# Antibody substitutions against a Bacillales CRM domain

A surface that mixes opposite charges with exposed hydrocarbon poses a chemical problem: a binder must cover the nonpolar parts while compensating any charged groups it takes out of water. The site examined here, on a CRM domain-containing protein from Bacillales, combined basic and acidic helical segments with aliphatic side chains on a strand.

Target sequence: MLTGPQKRFLRKEAHGLQPIFQVGKGGVNPNMVSQISDALLARELLKVSVLQNCEVPKEEVAEMLSERTGSELVQLIGRTIILYKESHKNKQIELP

Starting antibody Fv: VH: QITLKESGPTLVKPTQTLTLTCTVSGFFGEIKDIHWIRQPPGKALEWLGVIDKEGTKYYNAAFMSRLTITKDNSKNQVVLTMNNMDPVDTATYYCARSSLFSQSFFYWGQGTLVTVSS VL: DIQMTQSPSSLSASVGDRVTITCKASQDIFDDLAWYQQKPGKAPKLLIYDATERRTGVPDRFSGSGYGTDFTFTISSLQPEDIATYFCQQGFSDRLTFGQGTKLEIK

Here is the predicted structure of the unmutated complex.
Amino acid sequence: MLTGPQKRFLRKEAHGLQPIFQVGKGGVNPNMVSQISDALLARELLKVSVLQNCEVPKEEVAEMLSERTGSELVQLIGRTIILYKESHKNKQIELP
Amino acid sequence: QITLKESGPTLVKPTQTLTLTCTVSGFFGEIKDIHWIRQPPGKALEWLGVIDKEGTKYYNAAFMSRLTITKDNSKNQVVLTMNNMDPVDTATYYCARSSLFSQSFFYWGQGTLVTVSS
Amino acid sequence: DIQMTQSPSSLSASVGDRVTITCKASQDIFDDLAWYQQKPGKAPKLLIYDATERRTGVPDRFSGSGYGTDFTFTISSLQPEDIATYFCQQGFSDRLTFGQGTKLEIK
């Protein structure tokens, strides 16, 4: 569970990142969860965008992704989801 | 889709113990953070406490001595127990769920009015 | 405890008016502020979270702004169905607190 300072730190670290995944009409599926989990293992911190054609509310998409990838939900801003998961293999981020 | 519903007695006598049950449905996985919040008639909302996903409890210090929150995952229920009720405790009691990304309440029960009088 | 002070406590406006409600926190809460609408006999409904983020399904006429201690909630063009009491709430501390509310009425 992230503390307030840890969330604010990660939000700053994410500022320059671009979304590398998009959730569209099909919503969240197992293949997408697997791809995001692999990216978290490599990067620890990433952005996912919820496309306008997604019929699932963005708030539900955000919680589904966090739950199914075992990641921390750092922020939902606009239609962009920011996820964090510590990677023991590729540790890059030191939390305050 | 996620729903919360409060149930329990609507009338309690002074000094008695109030027990309210929040039944939660429509969620993924285990019960997330469930808060209890009350609203005296015509007054501001008061946060009472929370039980988190791991079962850890945090209480408002003003109520801590007489407040207990417990969870039964097998029944999808969170239970509020409040000892030594007083007429000042008359309020509508809500259970609510915060989101995973902020401490704001996306899901509320309908509320139940509890009147404390002799 | 973090005190949340709303103003005004009540407000009367005409359909089509711009309505502004303010909320001041007794200490820095960053953007950990939510706005709720509550109609008589109903549970509060979340409109705005993280100071500025509209919940899915909330009409565009509702908006929030601010950071730190001073926050503003705006209805750009008041509609008849907007009659309600509006509350702010801080989500920063371990003990969550609410503003006393602003009762909004239509002239």
């Amino acid at each position: 569970m992230l503390t307030g300072p840890q969330k604010r730190f990660l939000r700053k670290e994410a500022h320059g990142l671009q979304p590398i995944f998009q959730v569209g009409k099909g919503g969240v599926n197992p293949n997408m969860v697997s791809q995001i989990s692999d990216a978290l293992l490599a990067r620890e911190l990433l952005k996912v965008s919820v496309l306008q054609n997604c019929e699932v509310p963005k708030e539900e998409v955000a919680e589904m992704l966090s739950e199914r990838t075992g990641s921390e939900l750092v922020q939902l801003i606009g239609r962009t989801i920011i996820l964090y998961k510590e990677s023991h293999k590729n540790k890059q981020i030191e939390l305050p | 889709q996620i729903t919360l519903k409060e149930s329990g007695p609507t009338l309690v006598k002074p000094t008695q113990t109030l027990t309210l049950t929040c039944t939660v449905s429509g969620f993924f996985g285990e019960i997330k953070d469930i808060h209890w919040i009350r609203q005296p008639p015509g007054k501001a909302l008061e946060w009472l406490g929370v039980i988190d996903k791991e079962g850890t409890k945090y209480y408002n210090a003003a109520f801590m001595s007489r407040l207990t929150i417990t969870k039964d995952n097998s029944k999808n229920q969170v239970v509020l127990t409040m000892n030594n009720m007083d007429p000042v405790d008359t309020a509508t009691y809500y259970c609510a769920r915060s989101s995973l990304f902020s401490q704001s309440f996306f899901y509320w029960g309908q509320g139940t009015l509890v009147t404390v009088s002799s | 405890d973090i005190q949340m002070t709303q103003s005004p406590s009540s407000l009367s406006a005409s359909v089509g008016d711009r309505v502004t409600i303010t909320c001041k926190a007794s200490q820095d809460i960053f953007d950990d502020l939510a706005w709720y609408q509550q109609k008589p006999g109903k549970a509060p409904k979340l409109l705005i979270y993280d100071a500025t983020e509209r919940r899915t399904g909330v009409p565009d006429r509702f908006s929030g702004s601010g950071y730190g201690t001073d926050f503003t909630f705006t209805i750009s063009s008041l509609q008849p169905e907007d009659i309600a009491t509006y509350f702010c709430q801080q989500g920063f501390s371990d003990r969550l607190t609410f503003g006393q509310g602003t009762k909004l009425e239509i002239k």

Every structure and binding outcome here came from computation, not experiment. Antibody residues are marked HC (heavy chain) or LC (light chain), unmarked residues belong to the target, and numbering is sequential along each chain. Each candidate was built from and compared with the parent, the best design at that point.

## CDR-L2 and the start of the acidic helix

Candidate 1 changed LC Arg54 to Lys and LC Thr56 to Pro, and computed binding went down sharply. In the parent, the LC Arg54 backbone hydrogen-bonded to target Lys58, while LC Thr56 lay against Pro57 and hydrogen-bonded to Glu59 through backbone and side chain. Proline lacks both an amide hydrogen and a hydroxyl, which may explain the loss, but the new complex could not be modelled reliably and neither substitution was tested alone.

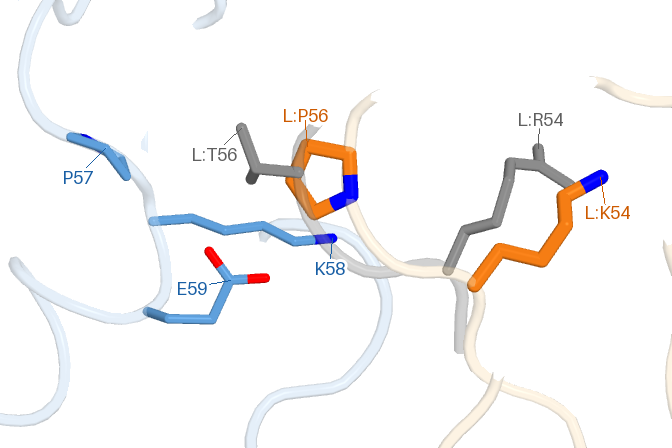
LC Arg54 to Lys and LC Thr56 to Pro near Pro57, Lys58 and Glu59, with old side chains gray, new ones orange and target residues blue. In every panel, a dashed line is a polar contact in that particular model; the discussion ignores those that don't recur across predictions.

## The strand leucines and the basic helix

Candidate 2, with HC Glu30 to Thr and HC Phe101 to Trp, left predicted binding about the same, so the parent stayed. HC position 30 made no lasting contact in either form. In CDR-H3, the larger indole kept the phenyl ring's packing against target Leu73 and Leu76 and also reached Glu59, without a net benefit for this pair.

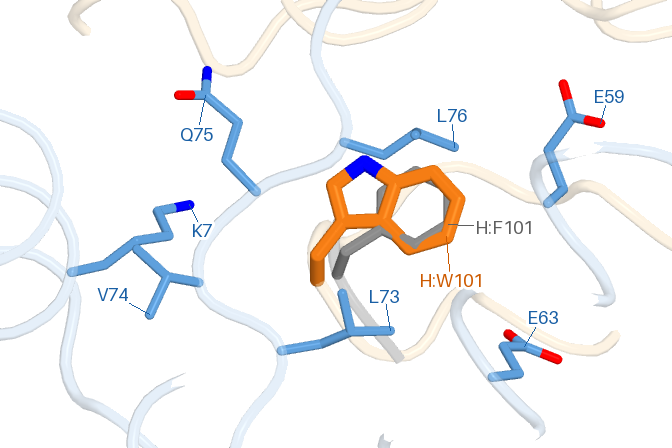
HC Phe101 to Trp, with target residues including Glu59, Leu73 and Leu76.

LC Asp32 to Glu and LC Phe92 to Glu were together predicted to strengthen binding, and candidate 3 became the parent. Both original residues had only grazed target Arg8. LC Glu32 now formed a salt bridge with Lys7, and LC Glu92 with Arg8. A longer acid in CDR-L1 and a new one in CDR-L3 plausibly complemented the basic helix, although their shares were not separated.

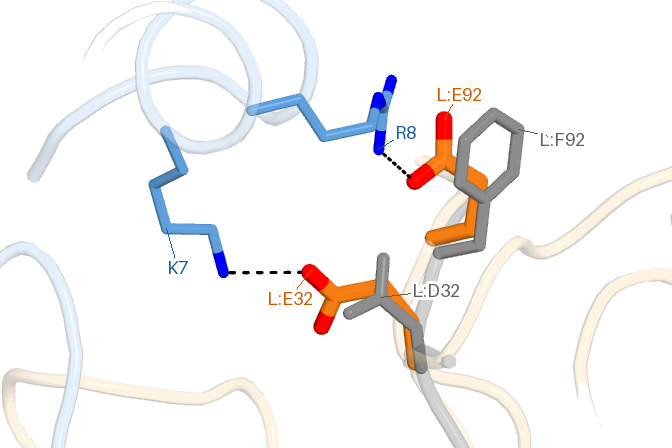
LC Asp32 to Glu and LC Phe92 to Glu beside target Lys7 and Arg8.

In candidate 4, HC Phe101 to Glu was strongly disfavored by the calculation. The glutamate still touched target Leu73 and gained a backbone hydrogen bond to Lys7, but it lost Leu76 and lay near the like charge of Glu72. HC Leu100 shifted its packing, and LC Asp50 lost a salt bridge to Arg11. A carboxylate appeared poorly suited to this nonpolar patch with an acidic rim.

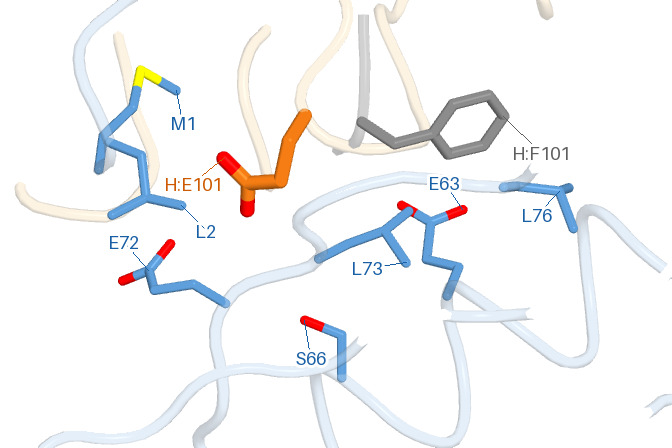
HC Phe101 to Glu, with target residues including Glu72, Leu73 and Leu76.

Candidate 5 combined LC Phe30 to Tyr with LC Glu53 to Gln, roughly matched the parent in silico, and was not kept. Either ring rested against target Arg8. The glutamine preserved packing on Ile77 and a hydrogen bond to the Gly78 backbone, neither of which requires a charge. Elsewhere, HC Phe28 gained contact with Arg68, while the bridge from LC Asp50 to Arg11 disappeared.

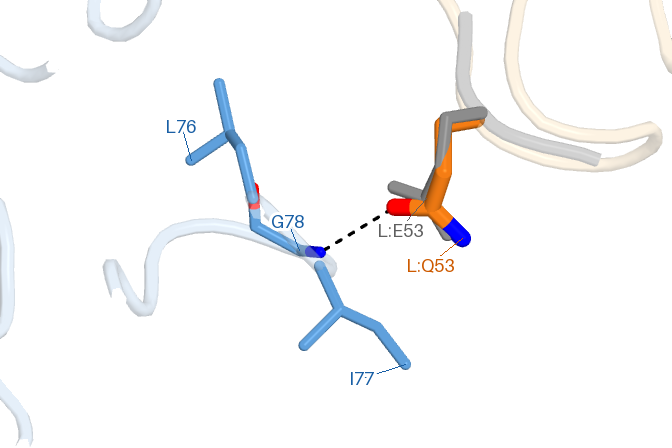
LC Glu53 to Gln beside target Leu76, Ile77 and Gly78.

HC Phe101 to Trp with HC Gln103 to Asn was expected to enhance affinity, making candidate 6 the parent. The tryptophan retained target Leu73 and Leu76 and added packing on Glu59 and a backbone hydrogen bond to Lys7. HC position 103 went from no steady contact to brushing Met1, and LC Asp50 lost its bridge to Arg11. Broader aromatic coverage may have helped, but tryptophan had brought no gain in candidate 2, so the accompanying substitutions or the newer LC glutamates may also have mattered.

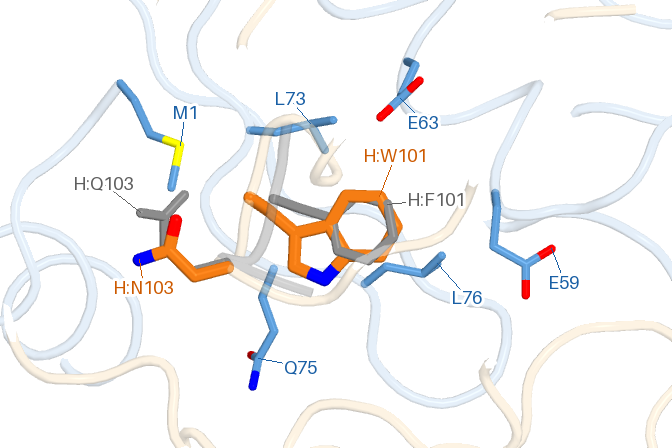
HC Phe101 to Trp and HC Gln103 to Asn, with target residues including Met1, Glu59, Leu73 and Leu76.

## The margins of the interface

Candidate 7 carried HC Gly55 to Asp and HC Ser104 to Ala, and it underperformed in silico. Neither position engaged the target steadily before or after. HC Trp101 gained contact with Gln75, but HC Leu100 lost its backbone hydrogen bond to Glu63 and its packing on Glu67, suggesting an indirect effect on loop shape.

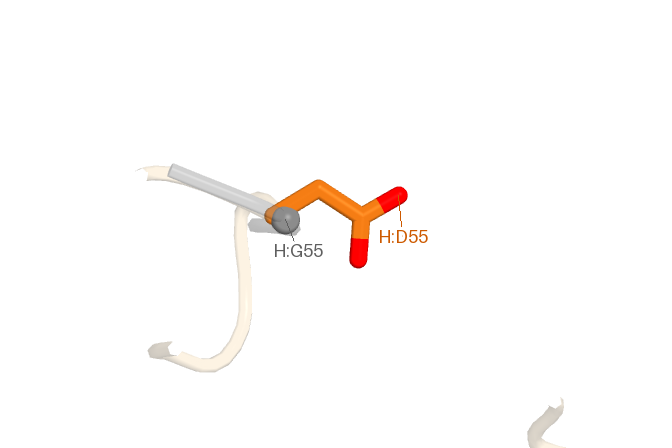
HC Gly55 to Asp, with no target residue close enough to be drawn.

Computed binding hardly moved with LC Arg55 to Leu, and candidate 8 was set aside. The leucine packed against target Glu59, which the arginine had only skimmed, but this closer contact apparently offered little net advantage.

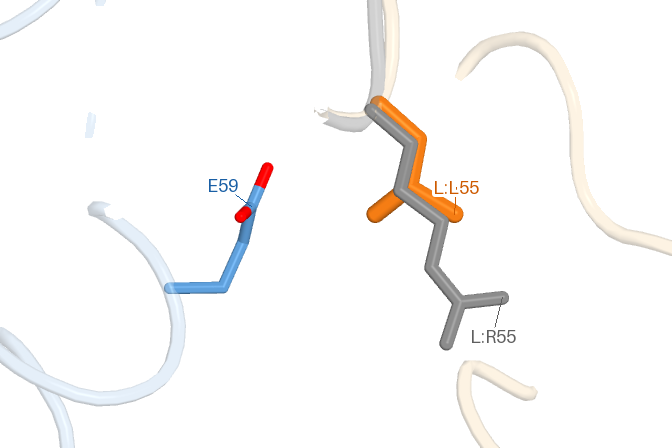
LC Arg55 to Leu beside target Glu59.

HC Tyr107 to Ala and LC Asp50 to Glu, in candidate 9, were predicted to weaken binding. LC Asp50 had lightly touched target Leu76, whereas the longer glutamate formed a salt bridge with Arg11. The alanine gave up the tyrosine's marginal contact with Glu60. Removing that ring may have cost CDR-H3 some support, but the contacts alone did not explain the decline.

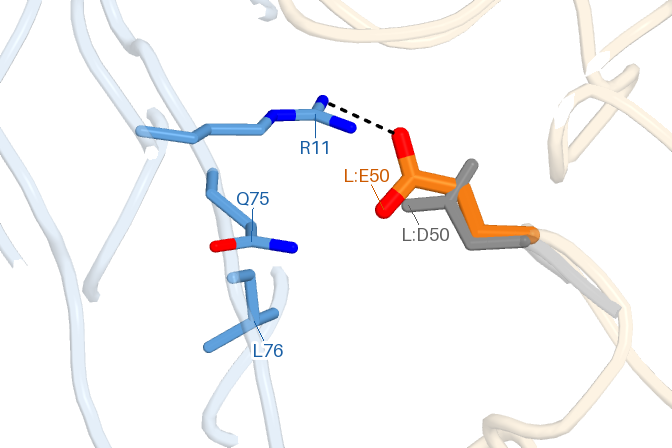
LC Asp50 to Glu near target Arg11, Gln75 and Leu76.

Candidate 10 changed only HC Ser102 to Thr, outperformed the parent in silico, and replaced it. Both residues made glancing contact with target Met1 and Lys7, but neighboring HC Trp101 now also packed against Gln75. The branched threonine may have steadied the loop around the indole.

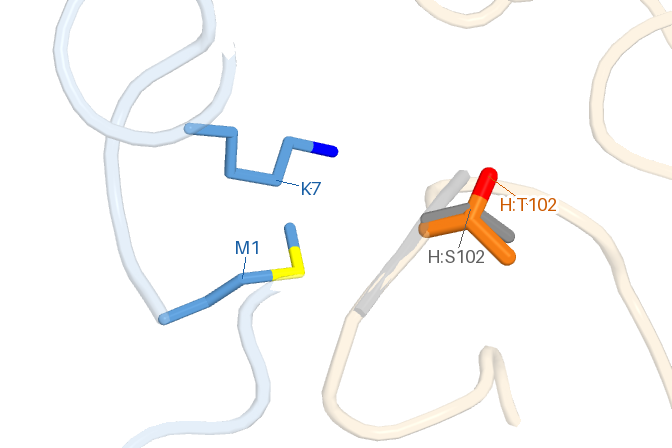
HC Ser102 to Thr near target Met1 and Lys7.

HC Tyr58 to Asn and HC Ser99 to Gly were jointly favored by the calculation, and candidate 11 was carried forward. HC position 58 had no stable contact in either form, and HC position 99 remained at the fringe of target Met1 and Glu63. Glycine permits additional backbone conformations, but the contacts offered no explanation for the gain.

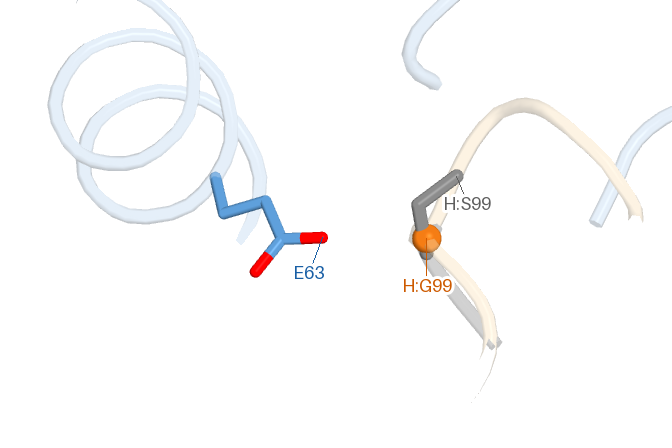
HC Ser99 to Gly near target Glu63.

## The face of the acidic helix

Candidate 12 introduced HC Arg97 to Glu and HC Phe106 to Arg and was expected to reduce affinity greatly. At HC position 97, a salt bridge to target Glu63 gave way to neighboring negative charges. HC Arg106 bridged to Glu63 instead, but lacked the phenylalanine's packing on Glu59. HC Leu100 also lost its hydrogen bond to Glu63 and contact with Glu67, and HC Trp101 no longer packed on Glu63. Repulsion and disturbed packing probably outweighed the replacement bridge.

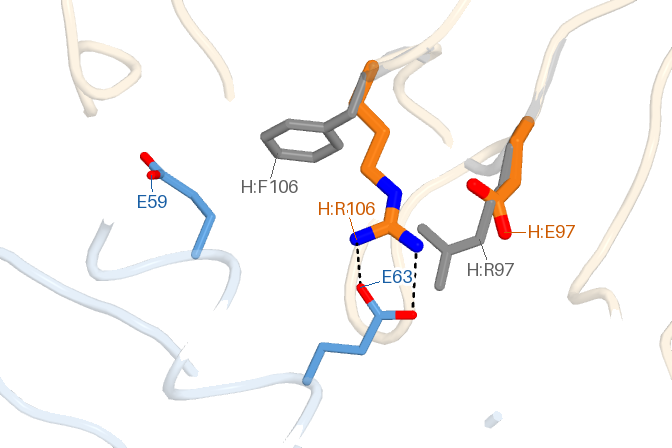
HC Arg97 to Glu and HC Phe106 to Arg near target Glu59 and Glu63.

With HC Phe106 to Leu and LC Phe30 to Tyr, candidate 13 showed no clear change in predicted binding and was not adopted. The leucine lost packing on target Glu59 and only brushed Glu63, while the tyrosine stayed against Arg8. This tolerance suggested that candidate 12 had suffered more from its new charges than from losing a ring.

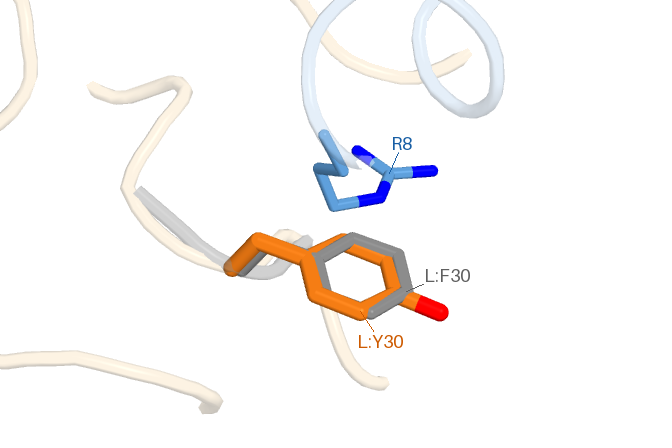
LC Phe30 to Tyr beside target Arg8.

## The aromatic contacts of CDR-H3 and CDR-L1

Candidate 14 paired HC Trp101 to Ile with LC Glu92 to Asp, and computed binding fell steeply. The aspartate kept the salt bridge to target Arg8. The isoleucine covered Leu73, Gln75 and Leu76 but not Glu59 or Glu63, and HC Leu100 lost its Glu63 hydrogen bond and Glu67 packing. Isoleucine seemed too small to span strand and helix, though a cost from the shorter acid could not be excluded.

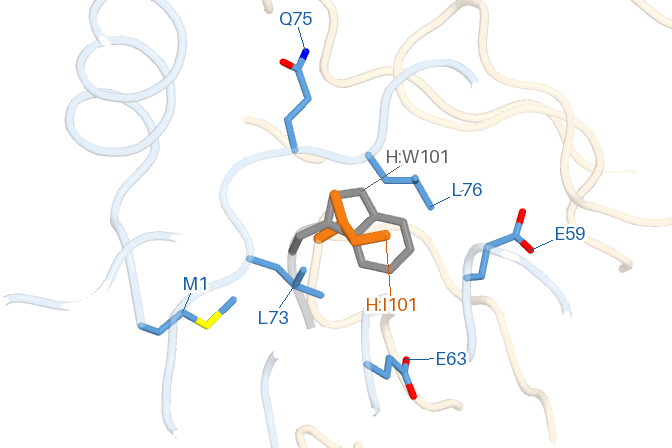
HC Trp101 to Ile, with target residues including Glu59, Glu63, Leu73 and Leu76.

HC Phe28 to Leu and LC Phe30 to Glu left candidate 15 far behind the parent in silico. HC Leu28 grazed target Glu67, as the phenylalanine had, and also Arg68. LC Glu30 kept the packing against Arg8 and added a salt bridge, so the contacts did not account for the loss. A ring may suit that arginine better, since LC Glu92 already supplied a countercharge, but the HC substitution could also have been responsible.

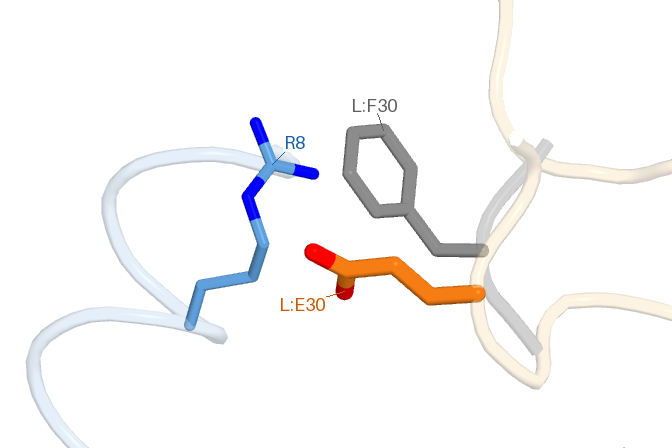
LC Phe30 to Glu beside target Arg8.

In candidate 16, HC Ser98 to Asn and HC Trp101 to Ile were predicted to weaken binding substantially. HC position 98 traded a faint contact with target Glu63 for one with Met1, and HC Lys32 lost packing on Glu67. The isoleucine retained the strand contacts and the backbone hydrogen bond to Lys7 but again missed Glu59 and Glu63. This recurrence with a different partner supported the inference that the indole's reach mattered.

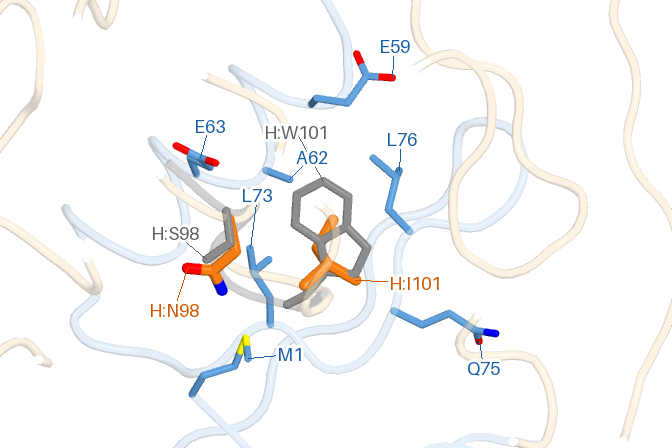
HC Ser98 to Asn and HC Trp101 to Ile, with target residues including Met1, Glu59, Glu63 and Leu73.

Candidate 17, with HC Ser98 to His and LC Phe30 to Asp, was disfavored by the calculation. The histidine packed against target Met1, whereas the serine had skimmed Glu63, and the aspartate added a salt bridge to the existing Arg8 contact. However, HC Lys32 lost packing on Glu67 and LC Tyr49 lost its hydrogen bond to Glu59. Those losses, or removal of the ring, may have outweighed the additions.

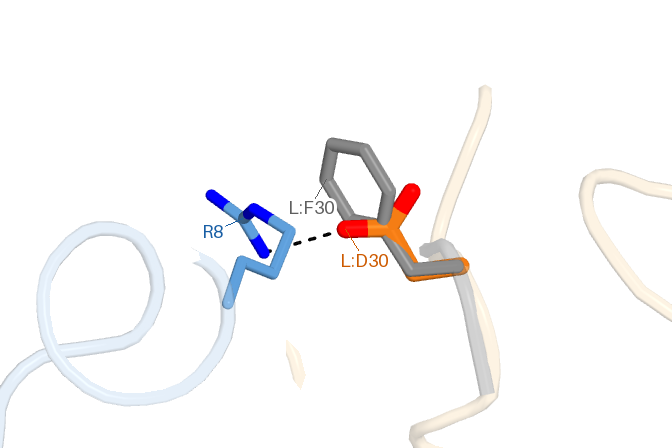
LC Phe30 to Asp beside target Arg8.

HC Trp101 to Tyr and the framework substitution LC Tyr49 to Asp, in candidate 18, were expected to reduce affinity markedly. HC Tyr101 kept target Lys7, Leu73 and Leu76 but lost Glu59, Glu63 and Gln75. LC Asp49 gave up the tyrosine's hydrogen bond and packing with Glu59. LC Arg55 now bridged to Glu59 but approached the like charge of Lys58, and HC Leu100 lost its Glu63 hydrogen bond and Glu67 packing. Either substitution could have loosened the fit along the acidic helix.

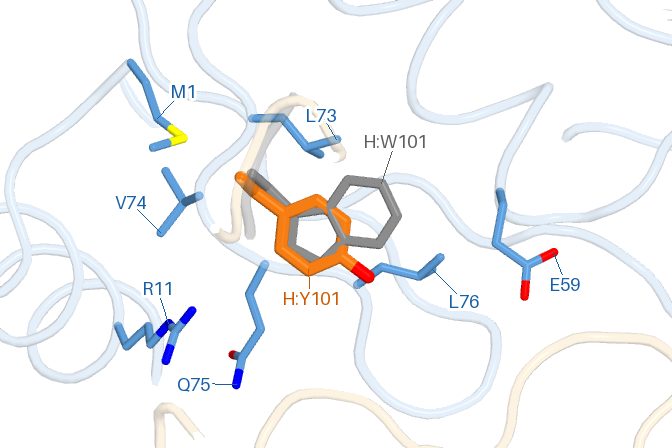
HC Trp101 to Tyr, with target residues including Glu59, Leu73, Gln75 and Leu76.

## The whole interface

Candidate 11 was the best design overall, with predicted binding far better than at the start. It carried LC Asp32 to Glu, LC Phe92 to Glu, HC Tyr58 to Asn, HC Ser99 to Gly, HC Phe101 to Trp, HC Ser102 to Thr and HC Gln103 to Asn.

Final Fv: VH: QITLKESGPTLVKPTQTLTLTCTVSGFFGEIKDIHWIRQPPGKALEWLGVIDKEGTKNYNAAFMSRLTITKDNSKNQVVLTMNNMDPVDTATYYCARSGLWTNSFFYWGQGTLVTVSS VL: DIQMTQSPSSLSASVGDRVTITCKASQDIFDELAWYQQKPGKAPKLLIYDATERRTGVPDRFSGSGYGTDFTFTISSLQPEDIATYFCQQGESDRLTFGQGTKLEIK

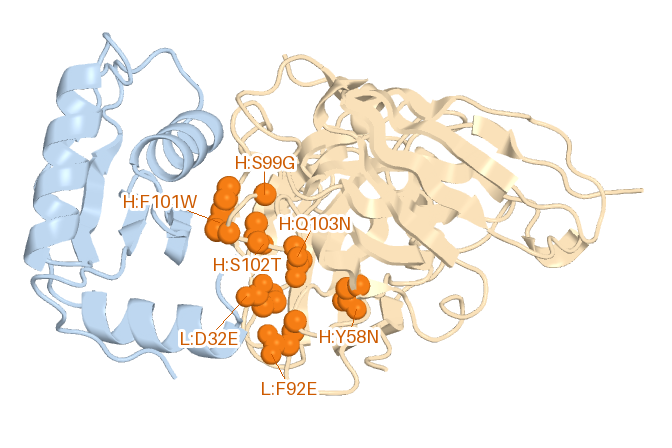
The final complex, with the target pale blue, the antibody pale orange and side chains that differ from the start as orange spheres.

The predictions favored a large aromatic residue flanked by matched charges. HC Trp101 spanned the target's strand and acidic helix, with HC Leu100 against that helix and threonine preferred over serine at HC position 102. Basic HC Arg97 and HC Lys32 paired with Glu63 and Glu67, while acidic LC Glu32, LC Glu92 and LC Asp31 paired with Lys7, Arg8 and Arg11, respectively. The favored design also kept a ring at LC position 30, hydroxyl-bearing LC Tyr49 and LC Thr56 at Glu59, and a hydrogen-bonding side chain at LC position 53.

The calculations argued most directly against an acid at HC position 101. Paired substitutions also cautioned against isoleucine or tyrosine there, proline at LC position 56, and acids at HC position 97 or LC positions 30 and 49. An added salt bridge did not by itself ensure better predicted binding, and such additions fared best when the established packing was preserved.